Side-chain changes in a nanobody against a TonB C-terminal domain protein

The target was a TonB C-terminal domain-containing protein from Gemmatimonadota, and the binder was a 113-residue nanobody. The site consisted of a target strand and a neighbouring helix, which offered exposed backbone and several valines bordered by charged side chains. All structures and binding effects here were computed, not measured, and may be mistaken.

Target sequence: MNRFSAVLLALTALAACEREPVVETAPRQLTPPPFQYPEELWDAGVQGKTVLSIRVNVQGTVDSVKVDTTSGHKGFDSAAVAGTRDLRFAPATRGGAPVARWVVLPVEFQIEPSDSAAKSASDAATP

Starting nanobody: QVQLQESGGGLVQPGGSLRLSCAASGTIIDLLSMGWYRQAPGKERELVASINYDGKTKYAESVEGRFTISRDNVKNTLYLQMNSLKPEDTAMYYCRDSFTGSWGQGTQVTVSS

This is the structural model for those sequences.
Amino acid sequence: MNRFSAVLLALTALAACEREPVVETAPRQLTPPPFQYPEELWDAGVQGKTVLSIRVNVQGTVDSVKVDTTSGHKGFDSAAVAGTRDLRFAPATRGGAPVARWVVLPVEFQIEPSDSAAKSASDAATP
Amino acid sequence: QVQLQESGGGLVQPGGSLRLSCAASGTIIDLLSMGWYRQAPGKERELVASINYDGKTKYAESVEGRFTISRDNVKNTLYLQMNSLKPEDTAMYYCRDSFTGSWGQGTQVTVSS
Repeated sequence: MNRFSAVLLALTALAACEREPVVETAPRQLTPPPFQYPEELWDAGVQGKTVLSIRVNVQGTVDSVKVDTTSGHKGFDSAAVAGTRDLRFAPATRGGAPVARWVVLPVEFQIEPSDSAAKSASDAATP
Repeated sequence: QVQLQESGGGLVQPGGSLRLSCAASGTIIDLLSMGWYRQAPGKERELVASINYDGKTKYAESVEGRFTISRDNVKNTLYLQMNSLKPEDTAMYYCRDSFTGSWGQGTQVTVSS
């Protein structure tokens, strides 16, 4: 085979060996955060953070949950776990096919400064 | 995936006792509202007992004082202690979690003289 034929075979081999990396995508949240602040903790002015691991299935729903880091308040942890039921995702994909994937989900329960001011006015006499 | 497996049913004489178990996986029963339900032949499924994340319990009037719901957070298992059993307690018993609304397959309790 001459040099020209060798170059042609090399180009054919490159085309045959062209394996693009498998494209993977992470789950993408489709819904707003659905977590409800526990009333007793809101009224007490308590804030907290629960860190979850959640399994997003091929349908884009949460089908398993673990608490990675407790907030120290069962009310927050319970609200975080319960709220994952209402989450919807575009599922993770691998090579364009949906796959189930575990993801870490921090859930923060914070009182905005304006909400805190309104709560303080509610607890005290009208200014 | 959430899985619930009931066990501990059987045949018992009136006045006897049974302890039902519901082993759970894929969820944390200590953080959920959990319940025991029962369905007698020809009747609708009814709540027997429930327990919230804060430990507050509720009972159907027909079982109050005789049945006790509890859980073991280490084993992730819900229990129903049934004392002073009566023939009207005969039913298929199911556990349910509030996370998915899943049901177990049930365990049969039969109280007969």

Numbering runs sequentially along each chain and follows no antibody scheme. At the start, the binder's framework Q1 and CDR1 G26 made backbone hydrogen bonds with D63 and V65 of the target strand, while its I28 (CDR1) and F99 (CDR3) lay against V65. Along the target helix, K74 formed a salt bridge with binder D30, S78 met binder L31 and Y53, and V81 met binder L32.

The F99Q mutant was predicted to bind about as avidly as the starting design, which remained the running best. The phenylalanine had rested on target V65, whereas glutamine hydrogen-bonded to target T84 and made a backbone hydrogen bond with R85. The polar gains may have offset the lost packing.

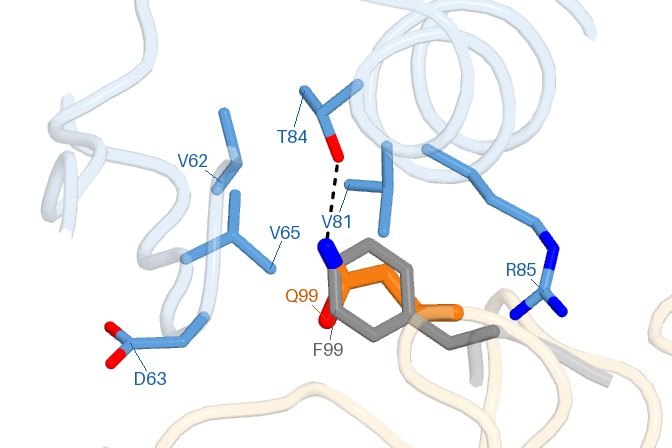
F99Q with target V65, T84 and R85, showing the old side chain in gray, the new one in orange and target residues in blue. Each close-up shows one of several predicted models, with close polar atoms joined by dashes; some don't hold up in repeat predictions, and the text doesn't count them.

The binder was changed by Y53D + T100L, and the predicted result was stronger binding. In CDR2, aspartate gave up the tyrosine's packing against target K74 and G75, but kept the backbone hydrogen bond to K74 and added a hydrogen bond to S78. An acid plausibly suited the neighbourhood of that lysine. In CDR3, leucine reached target D63, where threonine had made no lasting contact. Either change could have been responsible, and both were carried forward.

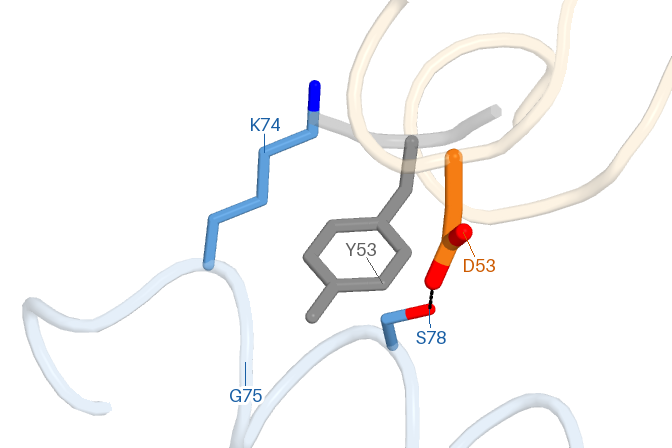
Y53D with target K74, G75 and S78.

With I28F + D30S + L100Q, affinity was expected to fall sharply. The binder could not be placed reliably on the target, so there were no new contacts to read. Its I28 had fitted against target V65, K66 and V67, where a ring may have been too bulky. The mutant also removed the charge that paired with target K74 and the leucine beside target D63.

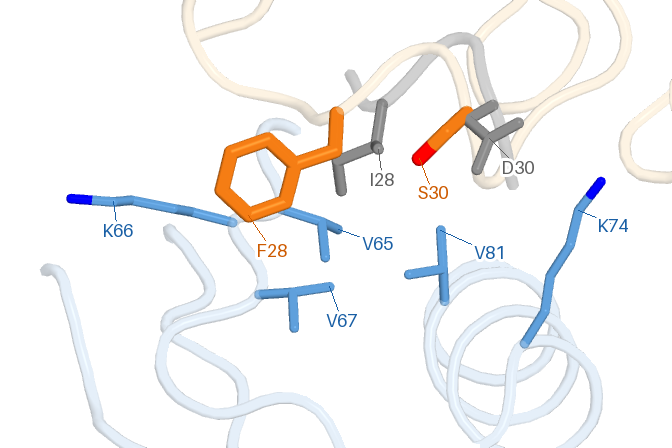
I28F and D30S with target V65, K66, V67 and K74.

Given I28L + L32I + S98N, the binder was predicted to bind far worse, and no dependable complex emerged. Binder L32 had lain against target V81 and A82, and S98 had made a backbone hydrogen bond with target R85. Exchanging leucine and isoleucine preserves size but moves the branch point, which can matter in a close fit, although the asparagine could equally have been the cause.

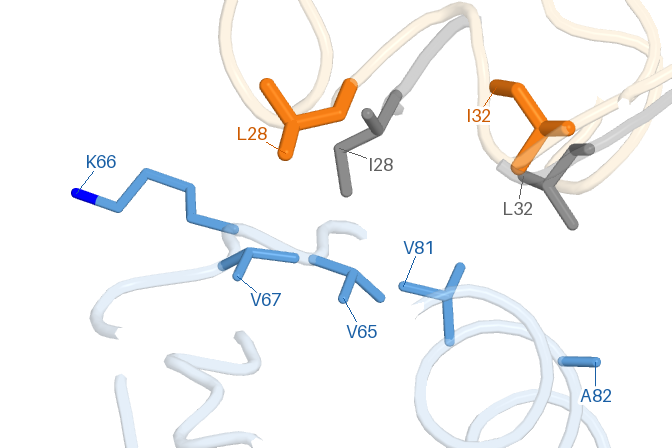
I28L and L32I with target V65, V67, V81 and A82.

Following I28L + F99P, modelled binding was much weaker, with no well-defined docking. Proline removed a ring that had covered target S64, V65 and R85, and it would also have constrained the CDR3 backbone. I28L had now appeared in two poor mutants, though in neither by itself.

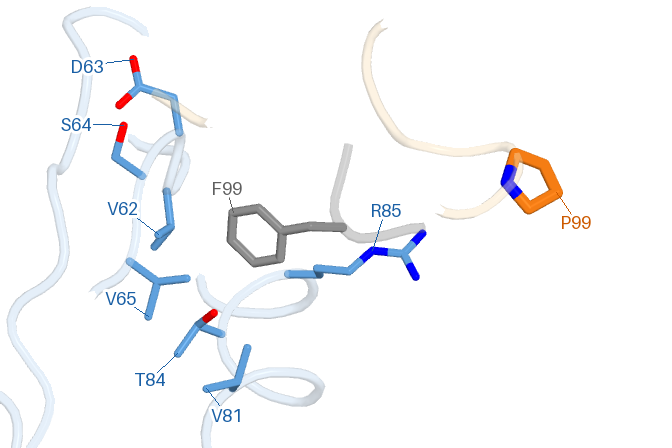
F99P laid onto the earlier design's pose, with target S64, V65 and R85.

The G26E + D30R + D53Y mutant was predicted to bind far less avidly than the running best, and its position on the target was uncertain. It removed both binder acids near target K74 and put a positive charge in place of one, which probably repelled the lysine. Glutamate may also have disturbed the backbone pairing between binder G26 and target V65.

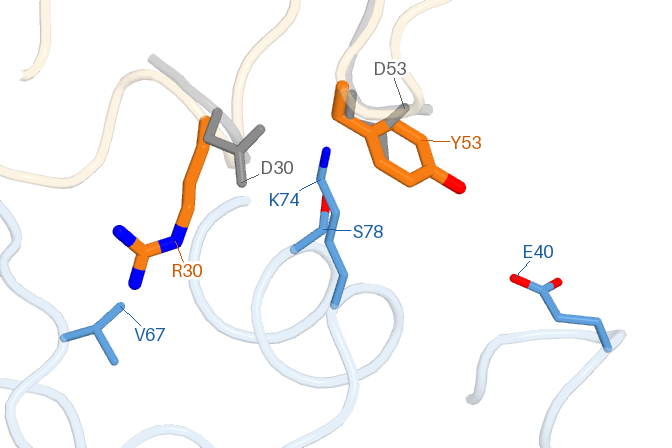
D53Y and D30R laid onto the earlier design's pose, with target E40, V67, K74 and S78.

The binder was changed by F99W alone, and a large enhancement of predicted binding followed. Tryptophan kept the phenylalanine's contacts with target S64, V65 and R85 and extended them to V62, D63 and A82. It also hydrogen-bonded to target T84 and the backbone of V81. Phenylalanine had supplied packing and glutamine a polar group; the indole apparently supplied both, bridging strand and helix. This became the running best.

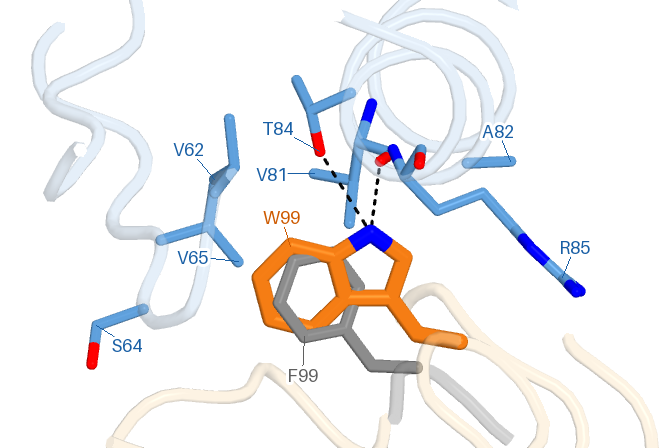
F99W with target V62, V65, V81, A82, T84 and R85.

With G26I + I28D + W99R, computed affinity dropped steeply, and no trustworthy binding geometry remained. Arginine replaced the indole with a positive charge near target R85, aspartate put a charge where the binder had met target valines, and isoleucine restricted a backbone that had paired with the strand. Any of these could have been costly.

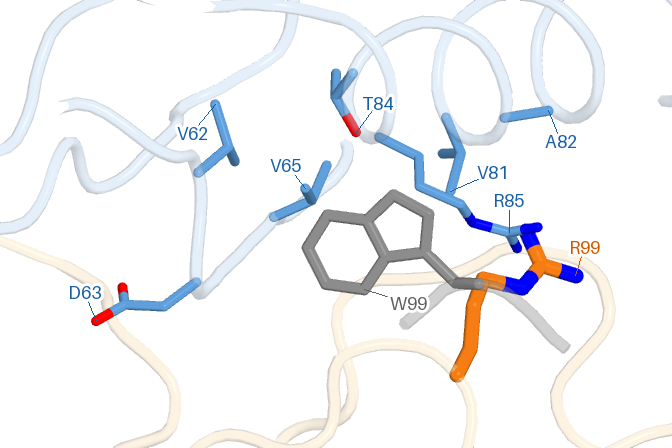
W99R with target V62, V65, V81, T84 and R85.

Given I28T + D53Y + W99D, the binder was expected to bind much worse. Its T28 made no persistent contact with the strand, and Y53 regained packing on the helix but lost the hydrogen bonds to target K74 and S78. Binder D99 touched only target A82. Losing the tryptophan's network was probably a major cost, though this mutant did not isolate it.

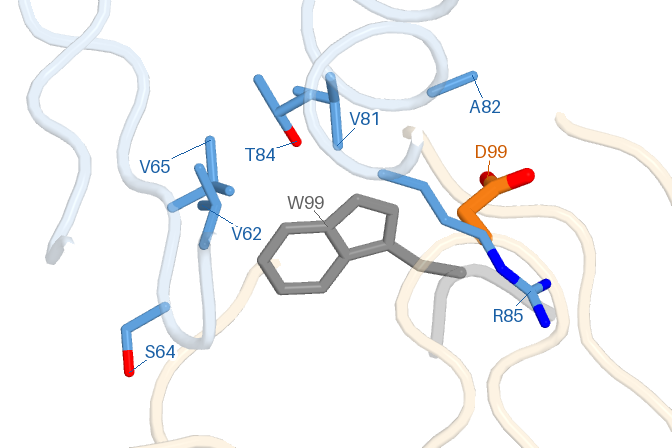
W99D with target V65, V81, A82, T84 and R85.

Following L31V + L32Y + L100P, the binder was predicted to bind far more weakly and had no clear placement. Valine shortened a side chain that had lain along target K74, D77 and S78, and tyrosine added bulk beside target V81. Proline may have distorted CDR3 immediately after binder W99.

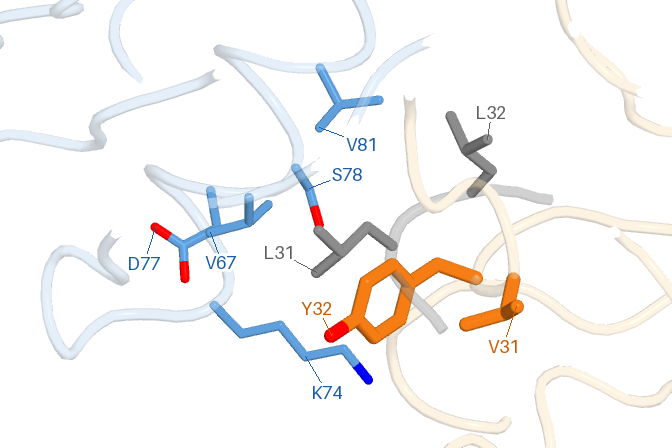
L31V and L32Y laid onto the earlier design's pose, with target K74, D77, S78 and V81.

The T27I + I28P + L32I mutant was predicted to bind more avidly than the running best. Binder I27 settled against target V65, which threonine had only grazed, and binder L31 gained contact with target V81. Yet P28 and I32 touched the target only lightly, D30 lost its salt bridge to target K74, and W99 lost contact with target A82. The contacts alone did not explain the gain; proline may have favored a useful CDR1 conformation. All three changes were carried forward.

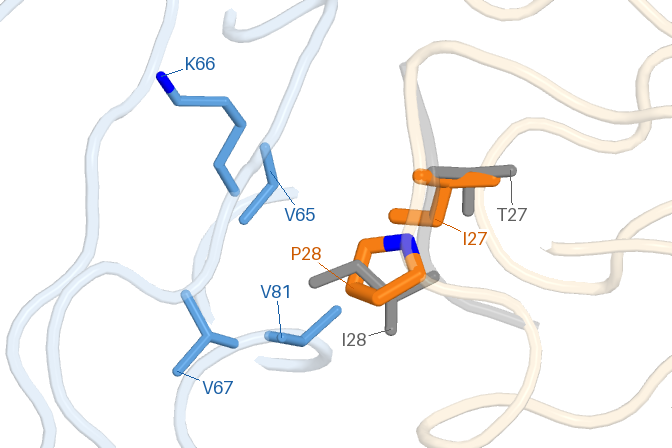
I28P and T27I with target V65, K66, V67 and V81.

The binder was changed by P28Y + L100Q, and the prediction was severe impairment, without a reliable complex. Both original residues had only brushed the target, so lost contacts offered little explanation. Tyrosine may have crowded target V65 and V67 or altered the shape of CDR1, while glutamine made the neighbour of binder W99 polar.

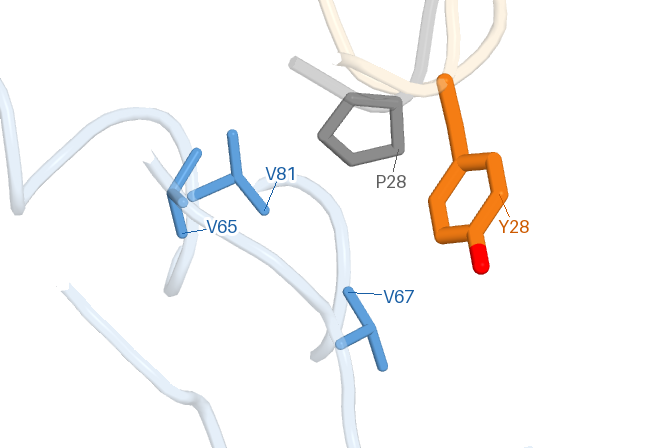
P28Y with target V65, V67 and V81.

With G26A + D53T + L100I, affinity was predicted to fall a long way. Binder A26 still paired with target V65 and added a backbone hydrogen bond to S64, but binder Q1 lost its hold on target D63 and S64. T53 lost the aspartate's hydrogen bond and packing with target S78, and I100 only skimmed target R85. The cost may therefore have been spread over both strand and helix.

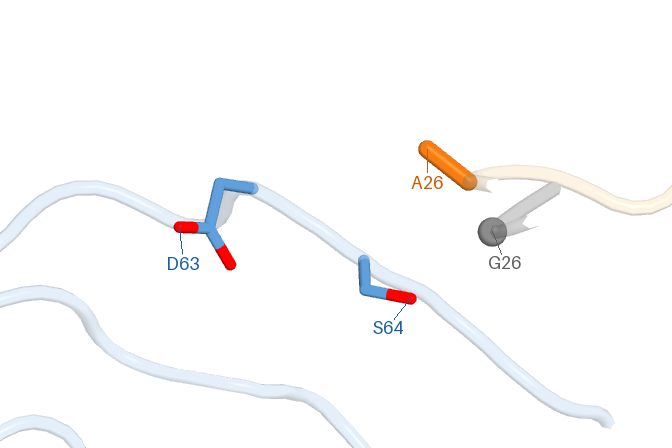
G26A with target D63 and S64.

Given I32D + S98A + L100V, the binder was expected to bind far worse. All three positions went from light contact to none that persisted, and binder L31 lost its backbone hydrogen bond to target S78. These peripheral residues may have mattered by positioning their neighbours, L31 and W99.

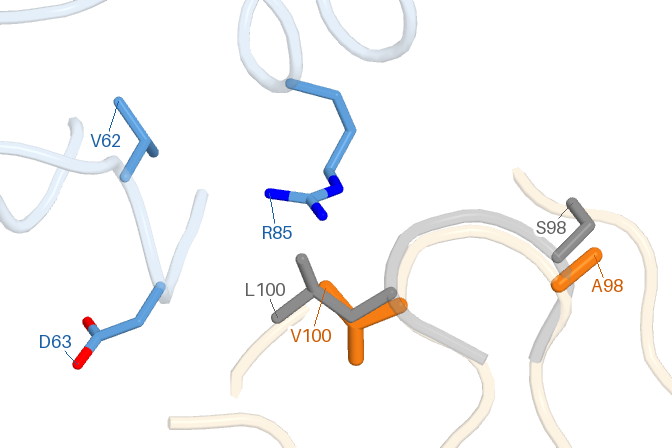
L100V and S98A with target V62, D63 and R85.

Following L31I, computed binding was much weaker. Isoleucine kept contact with target K74 and V81 and the backbone hydrogen bond to S78, but no longer packed against D77 or S78. Binder D53 also lost its packing on target S78. Since size and hydrophobicity were essentially unchanged, the helix seemed to need the shape of leucine, which branches farther from the backbone.

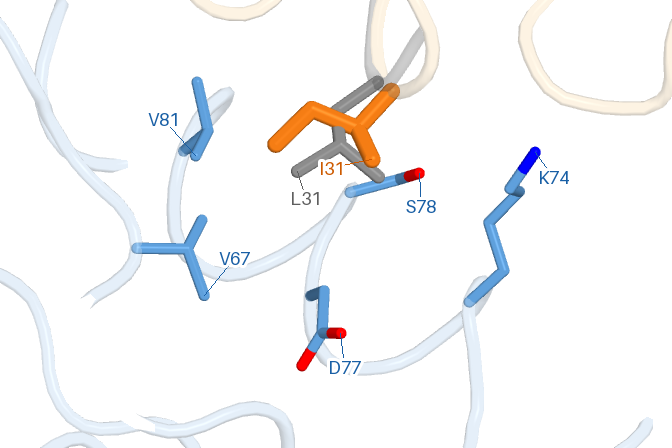
L31I with target K74, D77, S78 and V81.

The L100Y mutant was predicted to bind far less avidly than the running best. Leucine had lightly touched target V62, D63 and R85, whereas tyrosine found no stable contact, and binder Q1 lost its packing against target D63. These were small losses for so large an effect, and perhaps the ring fitted poorly within CDR3.

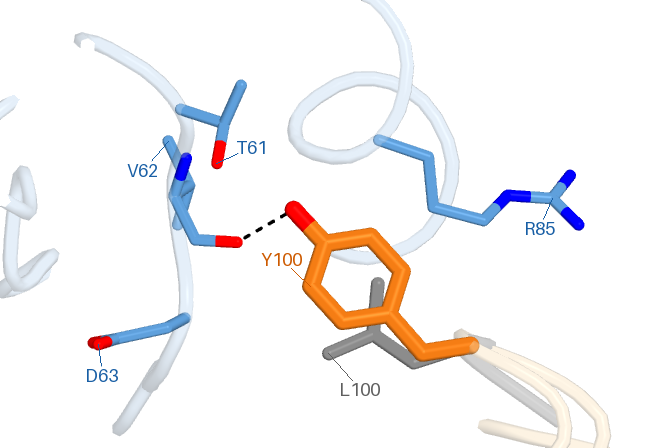
L100Y with target T61, V62, D63 and R85.

The binder was changed by L31I + D53T, and predicted binding was greatly impaired. Its I31 packed only against target V81, although the backbone hydrogen bond to S78 survived, and T53 scarcely reached target K74 and S78. Binder I27 lost its packing on target V65, and D30 its backbone hydrogen bond to target K74. Threonine thus did not rescue L31I.

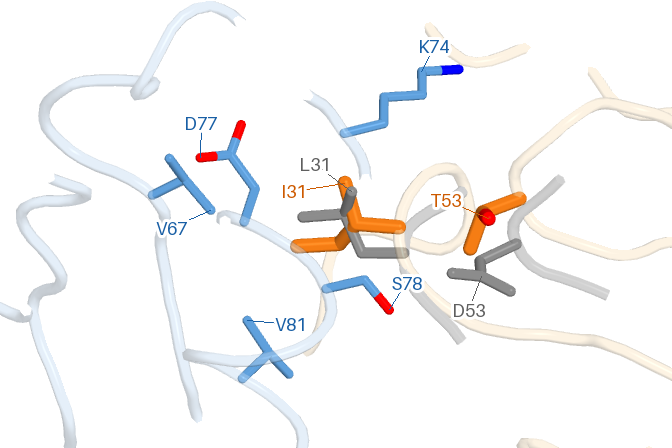
L31I and D53T with target K74, D77, S78 and V81.

With I27T + W99F, which restored two starting residues, affinity was expected to fall. Threonine only grazed target V65. Phenylalanine lay against target V65, V81 and R85 but lacked the indole's hydrogen bonds and its reach to V62, D63 and S64. Contacts gained by binder P28, S98 and L100 apparently did not make up the difference.

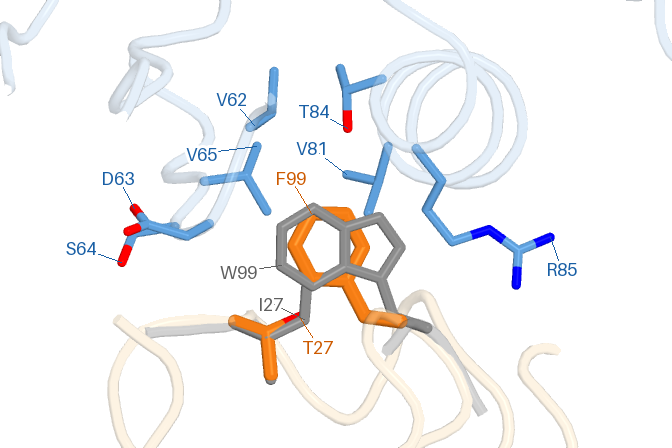
W99F and I27T with target V62, V65, V81, T84 and R85.

The best design overall carried T27I + I28P + L32I + Y53D + F99W + T100L. It was predicted to bind far better than the start, with a confidently modelled interface.

Final nanobody: QVQLQESGGGLVQPGGSLRLSCAASGIPIDLISMGWYRQAPGKERELVASINDDGKTKYAESVEGRFTISRDNVKNTLYLQMNSLKPEDTAMYYCRDSWLGSWGQGTQVTVSS

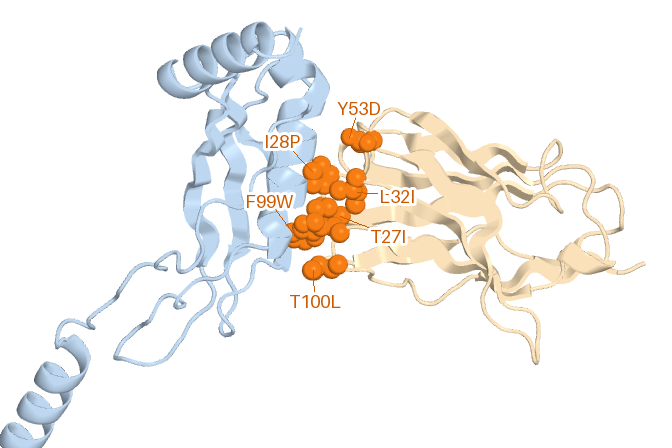
The whole final complex, with the target pale blue, the binder pale orange and side chains that differ from the start as orange spheres.

The predictions favored a binder that held the target's strand and helix together. The clearest preferences were tryptophan at binder position 99, combining broad packing with hydrogen bonds to target V81 and T84, and leucine at 31, lying along the helix. On the strand, they favored backbone pairing through binder Q1 and G26. They also favored a hydrophobic I27 followed by P28, and an aspartate at 53 that bonded to target S78, though these were gained only in combination with other changes.

The predictions argued against isoleucine at binder position 31 and tyrosine at 100, where leucine did best despite its light contact. Less directly, the combined mutants warned against charge or proline at 99, aromatic rings at 28, replacing G26, and adding positive charge near target K74.